The surface at issue on SprT, a protein from Pseudomonas fluorescens, is built mostly from helices, with a little help from loops. It offers a binder the greasy side chains of phenylalanine and leucine alongside charged glutamate, lysine and arginine. The binder here is a nanobody, and its substitutions fall in the binding loops CDR1, CDR2 and CDR3. Every structure and binding outcome below is a prediction, with no experimental measurement behind it.

Target sequence: MPEQLNTRVEDCFQLAESFFKRPFKRPVVSLKLRGQKAGVAHLHENLLRFNPQLYRENTEHFLKQTVAHEVAHLIAHQLFGDRIQPHGEEWQLIMRGVYELPPDRCHTYEVKRRSVTRYIYKCPCADSDFPFSAQRHSLVRQGRRYLCRRCRNTLVFSGEMRVE

Starting nanobody: EVQLVESGGGLVQPGGSLRLSCAASGRTLSGMFNAWYRQAPGKGRELVAGILPKGPTSYADSVKGRFTISRDNAKNTLYLQMNSLRPEDTAVYYCVASEDFVALFRGEPDHPSSYWGQGTLVTVSS

Folding the sequences together gives this model.
């Protein structure tokens, strides 16, 4: 578990406790989140789920912005219950007043594919690389052929693999 | 004891502008949470805009882009600049200051941490 992530969650709670002069219940923090969402706050379970890939890829911004965004949902819920809209004025003032951050309703990073291995293929007619996916490479090993658009010769595996 | 006195209300045509003022005495507004509420005839009180001690603001969706809340700490005065006024903005406008963040959003006039002005009438009509 990234120590910096847990430390930032605790810092956000301490800032809220200082601002509102009352205690707040600490959440369970999980890294079991995949896909395009950076984080999810489960209000009734008092649970935060963070996307570890997006955290690793955007560590500084994630610690500053994403963690505060999700903690603010828990703070707003503990203050007001279910009577408020998730990104309503209560949440917005918590973001601006407690965390001094813009209250962005949609908190997404640029979509980045997972790191993938590319299998480099070449054509006799060109000194260019043709990177194949693992799926396409497997199909070639099963007998599938892929042709160069320029010369129509079969693309041939070079033996080189790149991680991207 | 905190006293809040609103002024600047009146009759204005649709599309017009008004600036409401709220002079505070007894305590500094910047040490509290401040807001403008309004109450249209026959309706409940509605939060219009809020401002925190350090300056961050919020607005009801119905007034965003048209109204601006501000505070002059030297004069201990809260303002509401109202532009592009519509008939549905017709209401009594109240200045509110509270020591409690949650109480500000509940809009309860008898809450011991909250102080309300007597209100100023804004009428938007042809």
């Amino acid at each position: 578990m990234p120590e910096q992530l847990n430390t930032r969650v605790e810092d956000c709670f301490q800032l809220a406790e200082s601002f509102f002069k009352r205690p707040f219940k600490r959440p369970v923090v999980s890294l079991k989140l995949r896909g395009q969402k950076a984080g999810v706050a489960h209000l009734h379970e008092n649970l935060l789920r963070f996307n570890p890939q997006l955290y690793r890829e955007n560590t500084e911004h994630f610690l500053k912005q994403t963690v505060a965004h999700e903690v603010a949902h828990l703070i707003a819920h503990q203050l007001f219950g279910d009577r408020i809209q998730p990104h309503g004025e209560e949440w917005q003032l918590i973001m601006r007043g407690v965390y001094e951050l813009p209250p962005d309703r949609c908190h997404t990073y640029e979509v980045k594919r997972r790191s993938v291995t590319r299998y480099i293929y070449k054509c006799p007619c060109a000194d260019s690389d043709f990177p194949f996916s693992a799926q396409r490479h497997s199909l070639v090993r099963q007998g599938r052929r892929y042709l160069c658009r320029r010369c129509r010769n079969t693309l041939v595996f070079s033996g080189e693999m790149r991680v991207e | 004891e905190v006293q809040l006195v609103e002024s600047g209300g009146g009759l204005v045509q649709p599309g017009g502008s008004l600036r409401l003022s709220c002079a505070a005495s007894g305590r500094t507004l910047s040490g509290m949470f401040n807001a403008w509420y309004r109450q249209a005839p026959g309706k409940g009180r509605e939060l219009v805009a809020g401002i925190l001690p350090k300056g961050p603001t919020s607005y009801a969706d119905s007034v965003k882009g048209r109204f601006t809340i501000s505070r002059d700490n030297a004069k201990n005065t809260l303002y509401l600049q109202m532009n592009s006024l519509r008939p549905e903005d017709t209401a009594v406008y109240y200045c509110v200051a509270s020591e409690d963040f949650v109480a500000l959003f509940r809009g309860e006039p008898d809450h011991p941490s909250s102080y309300w002005g007597q209100g100023t009438l804004v009428t938007v009509s042809s």

Residues are numbered sequentially along each chain, not by an antibody scheme. Each mutant is made from, and compared with, the current lead. Initially that is the starting nanobody, which has no reliable modelled position on the target.

What does S58Y, a large aromatic side chain in CDR2, do?

Result: Predicted binding is about the same. With serine or tyrosine, the nanobody cannot be placed well enough to assign contacts, and the start remains the current lead.

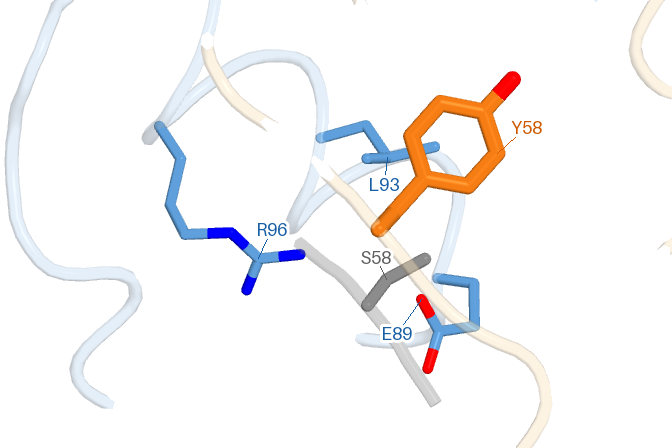
S58Y, with the old side chain in gray, the new one in orange and target residues E89, L93 and R96 in blue. These views use one predicted model apiece and draw its polar contacts as dashes; the text follows the consensus of the predictions, so the two can differ.

How about a positive charge there, S58K?

Result: Predicted binding is weaker, and lysine is dropped. The placement is still uncertain, so no contact explains the loss.

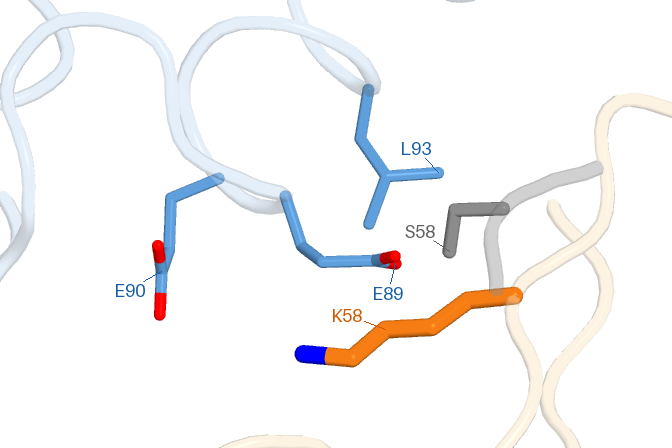
S58K with target residues E89, E90 and L93.

What about a negative charge next door, T57E?

Result: There is little change in predicted binding. Neither version settles on a clear site, and threonine stays.

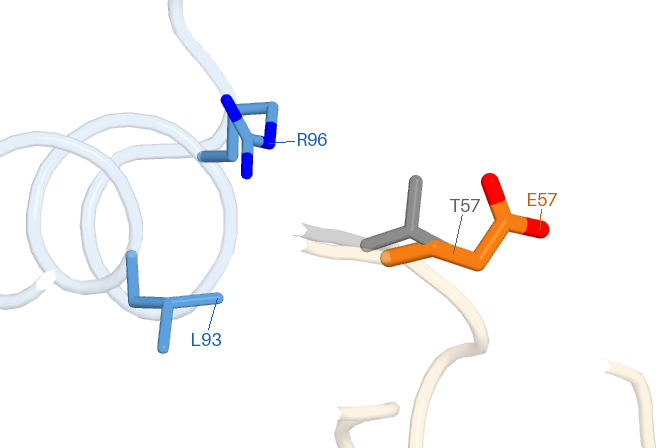
T57E with target residues L93 and R96.

How do F101V and R106Q fare together in CDR3?

Result: The pair weakens predicted binding and is set aside. It removes an aromatic ring and a positive charge, but without a dependable structure or separate mutants, neither loss can be blamed.

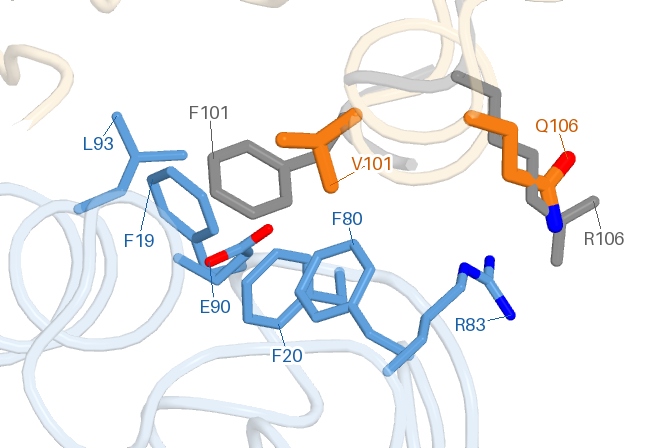
F101V and R106Q with target residues F19, F20, F80, R83, E90 and L93.

What happens when S58Y is combined with E99D and F105Y?

Result: Predicted binding is far stronger, and this mutant becomes the current lead. The nanobody now has a defined position. Its Y58 rests on target L93, while in CDR3, D99 forms a salt bridge with target K21. Its Y105 lies against target F80 and E90 and hydrogen-bonds to the latter.

Aspartate holds its charge on a shorter arm than glutamate, and tyrosine adds a hydroxyl to phenylalanine's ring, plausibly suiting a spot that is part greasy and part acidic. S58Y was not enough alone, but the credit cannot be divided further.

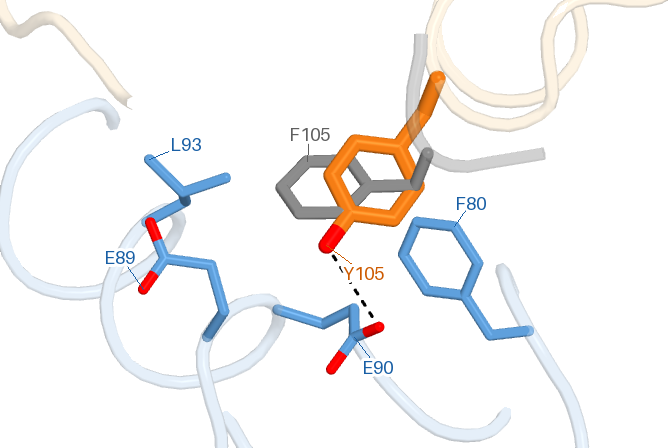
F105Y with target residues F80, E89, E90 and L93.

What if Y58N and Y105I replace both new tyrosines?

Result: Predicted binding is far weaker, so the tyrosines stay. The rings that met target L93, F80 and E90 are gone, and the nanobody no longer has a reliable position. At least one ring probably matters a good deal.

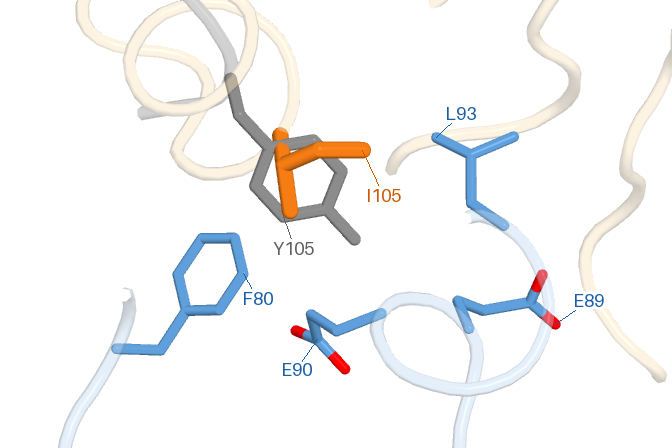
Y105I with target residues F80, E89, E90 and L93.

What comes of removing a CDR2 side chain with L52G?

Result: The mutant is predicted to bind more weakly and is not kept. Leucine touches target F19 and L93, whereas glycine holds no lasting contact. The nanobody shifts: its F33 and P53 leave target F19 for K21, and its K54 hydrogen-bonds to target S18. Leucine seems to fill a hydrophobic space that helps set the loops in place.

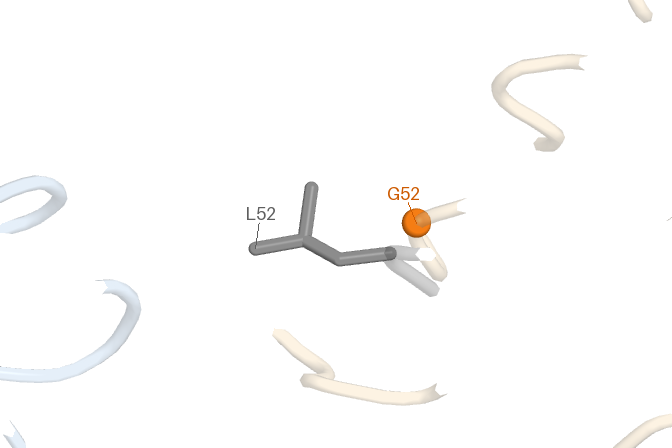
L52G, with the old binder overlaid on the new pose.

How does the combination of P56N, Y58F and Y105H do?

Result: Predicted binding is much weaker, and the current lead stands. Beforehand, P56 only grazes target R96 and G97, while the tyrosines contact target L93, F80 and E90. Afterwards, no placement is trustworthy. Histidine may be a poor stand-in for the longer tyrosine, or losing proline may loosen CDR2; this mutant cannot say which.

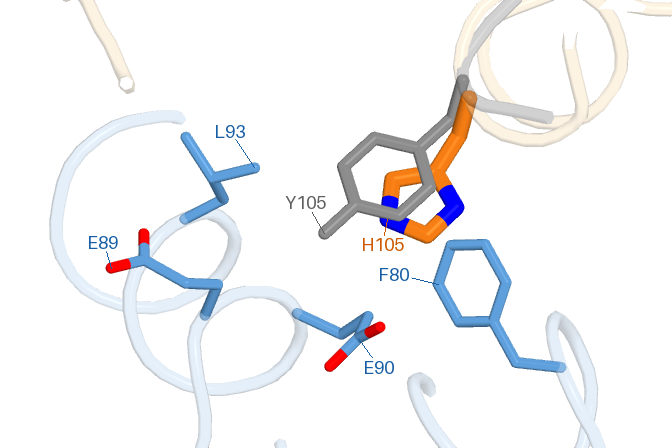
Y105H with target residues F80, E89, E90 and L93.

What is the effect of K54S in CDR2?

Result: This single substitution makes predicted binding far stronger and joins the current lead. Lysine's salt bridge with target E100 gives way to a serine hydrogen bond with the backbone of target G97, and the nanobody's P56 now presses against that glycine too. A small polar side chain probably lets the loop sit closer, which can be worth more than a salt bridge made by a long, flexible one.

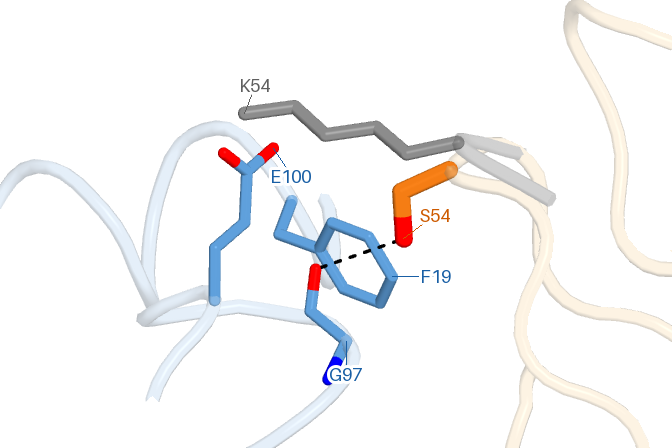
K54S with target residues F19, G97 and E100.

Do Y58F and R106Y make a difference?

Result: Predicted binding holds about level, and neither is adopted. F58 keeps the contact with target L93 and adds E89, suggesting that the hydroxyl at 58 is dispensable. The nanobody's R106 lies on target F80 and hydrogen-bonds to its backbone; tyrosine loses that bond but touches both F80 and R83 of the target.

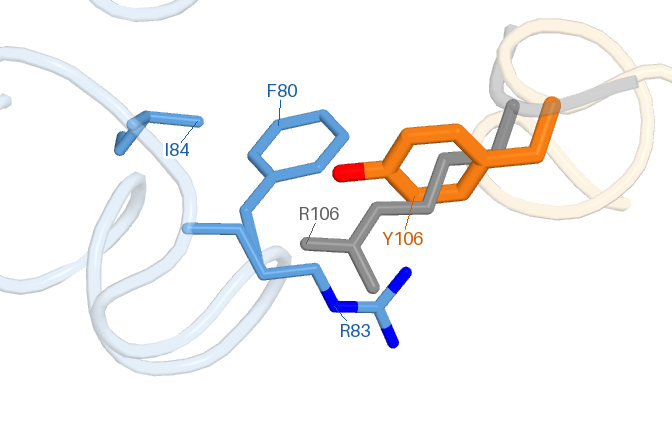
R106Y with target residues F80, R83 and I84.

Where do L52Y, Y58I and R106V take the design?

Result: Predicted binding is far weaker, and all three are discarded. The nanobody is modelled on a different site, these positions having left target F19, L93 and F80. Y52 now meets target P124, N153 and the T154 backbone, I58 meets target C123, P124 and V156, and V106 only brushes that same valine. The combination presumably fits the original site poorly, and the new contacts do not compensate.

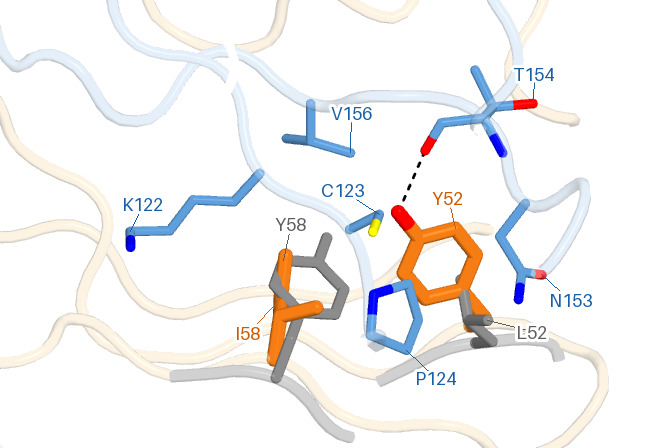
L52Y and Y58I, with the old binder overlaid on the new pose, and target residues K122, C123, P124, N153, T154 and V156.

What does a more hydrophobic CDR2, with L52F, S54I and Y58F, bring?

Result: Weaker predicted binding leaves the current lead in place. F52 adds target F20 to leucine's partners, and F58 stays on target L93. However, I54 trades the hydrogen bond to target G97 for contact with target F19, which loses the nanobody's F33 and P53 while gaining its P56. The nanobody's D61 also nears the like-charged target E89. The lost bond and rearranged packing may outweigh the added hydrophobic contact.

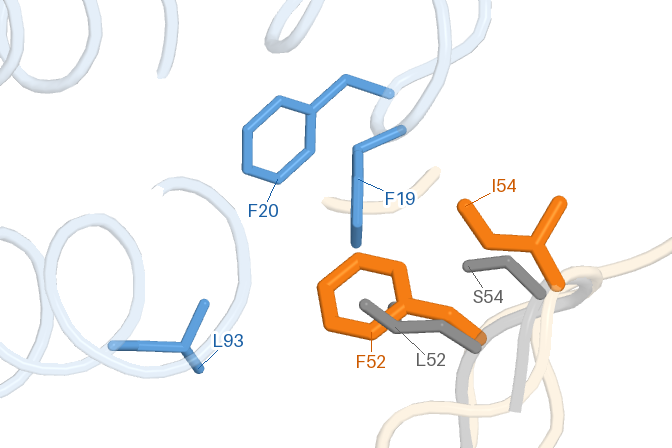
L52F and S54I, with the old binder overlaid on the new pose, and target residues F19, F20 and L93.

How about G31D in CDR1 with E108S in CDR3?

Result: Predicted binding is stronger, and both enter the current lead. Their own contacts do not explain it: position 31 hydrogen-bonds to target K21 through its backbone either way, and 108 has no consistent partner. Elsewhere, the nanobody's Y105 gains contact with target E89, so the benefit may be indirect.

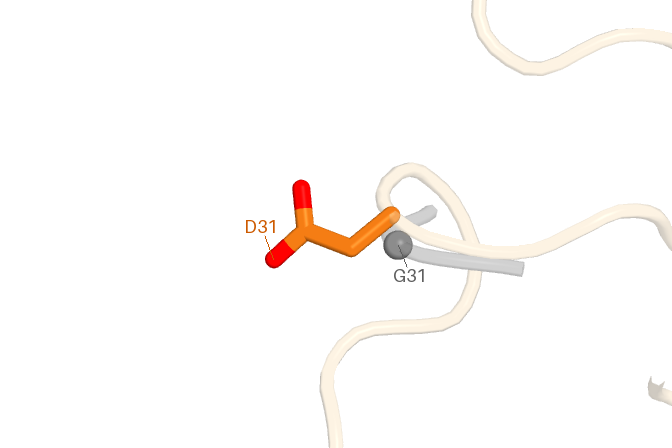
A close view of G31D.

What follows from an aromatic ring at 99, D99Y?

Result: Predicted binding weakens, so aspartate stays. Tyrosine still lies against target K21 but cannot form the salt bridge, and the nanobody's D31 loses its backbone hydrogen bond to that lysine. The negative charge appears to supply something that packing alone does not.

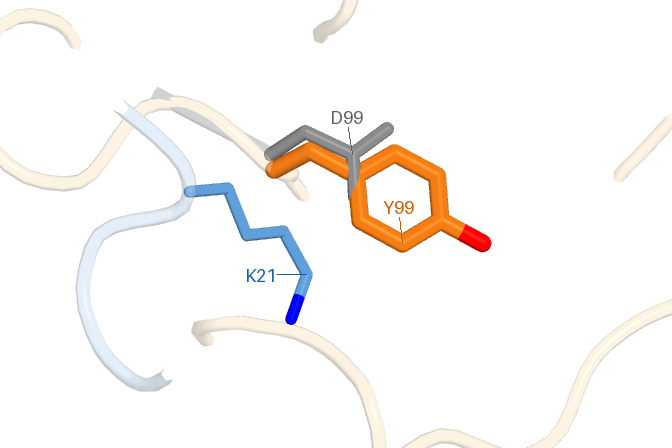
D99Y with target residue K21.

And what of D99Q paired with R106L?

Result: The pair is predicted to bind far more weakly and is rejected. Neutral Q99 has no stable hold on target K21, and the bond from the nanobody's D31 goes too. L106 loses arginine's backbone hydrogen bond and only skims target F80 and R83. New links from the nanobody's T57 and K64 to target R96 and E89, respectively, apparently cannot offset the losses at both ends of CDR3's contact.

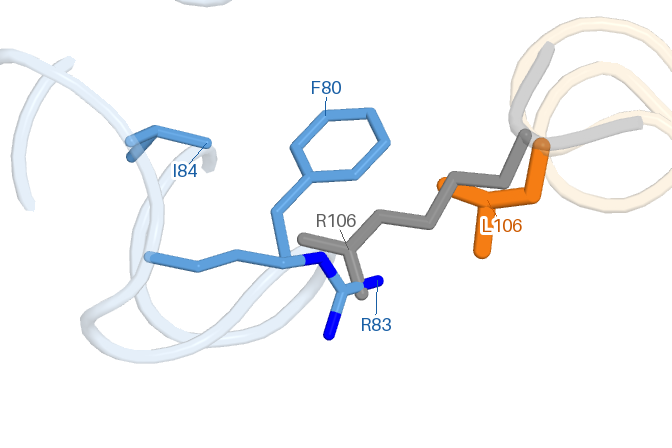
R106L with target residues F80, R83 and I84.

How does position 31 respond to a bulky side chain, D31W?

Result: Predicted binding is essentially unchanged, and aspartate is retained. The hydrogen bond to target K21 survives, as it comes from the nanobody's backbone. That glycine, aspartate and tryptophan all make it suggests little dependence on the side chain.

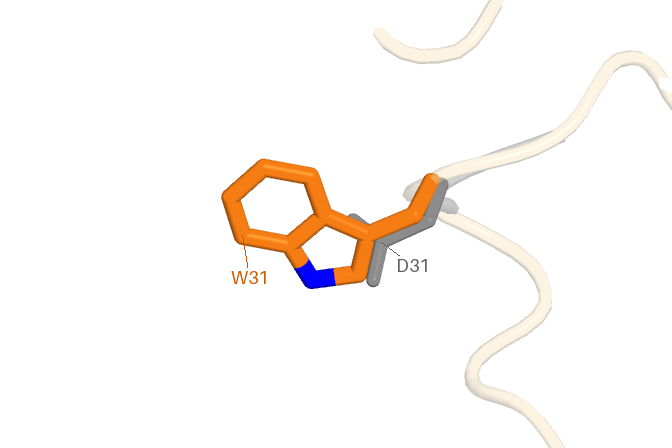
A close view of D31W.

The best design overall carries G31D, K54S, S58Y, E99D, F105Y and E108S. Its interface is modelled with confidence, and its predicted binding is far stronger than that of the start.

Final nanobody: EVQLVESGGGLVQPGGSLRLSCAASGRTLSDMFNAWYRQAPGKGRELVAGILPSGPTYYADSVKGRFTISRDNAKNTLYLQMNSLRPEDTAVYYCVASDDFVALYRGSPDHPSSYWGQGTLVTVSS

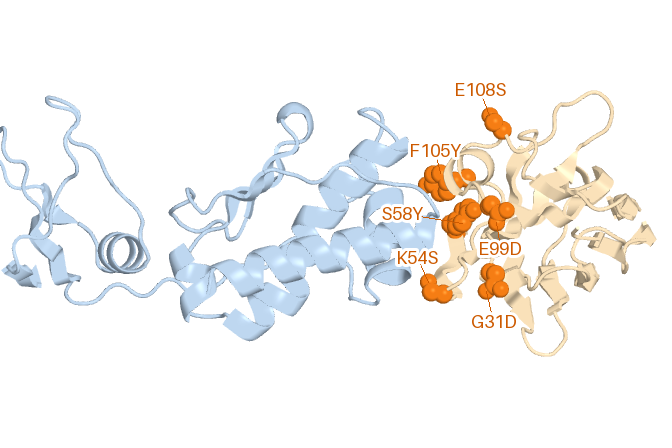
The final complex, with the target in pale blue, the nanobody in pale orange and side chains that differ from the start as orange spheres.

Against this surface, the predictions favor hydrophobic cover with well-placed polar contacts. The nanobody's F33, L52 and P53 gather on target F19, while its F101 and V102 cover target F20, L79 and F80. Leucine is the preferred residue among those tried at 52, and either tyrosine or phenylalanine at 58 can lie on target L93.

For the polar contacts, they favor a small hydrogen-bonding residue at 54 beside target G97, aspartate at 99 facing target K21, and tyrosine at 105 bridging target F80 and L93 with E89 and E90, although 105 was never changed alone. Position 106 seems to suit arginine or tyrosine against target F80, and 31 is permissive. The changes to avoid are stripping the side chain from 52, putting a long lysine at 54, removing the charge at 99, and combinations that give up the tyrosine at 105 or the ring at 58.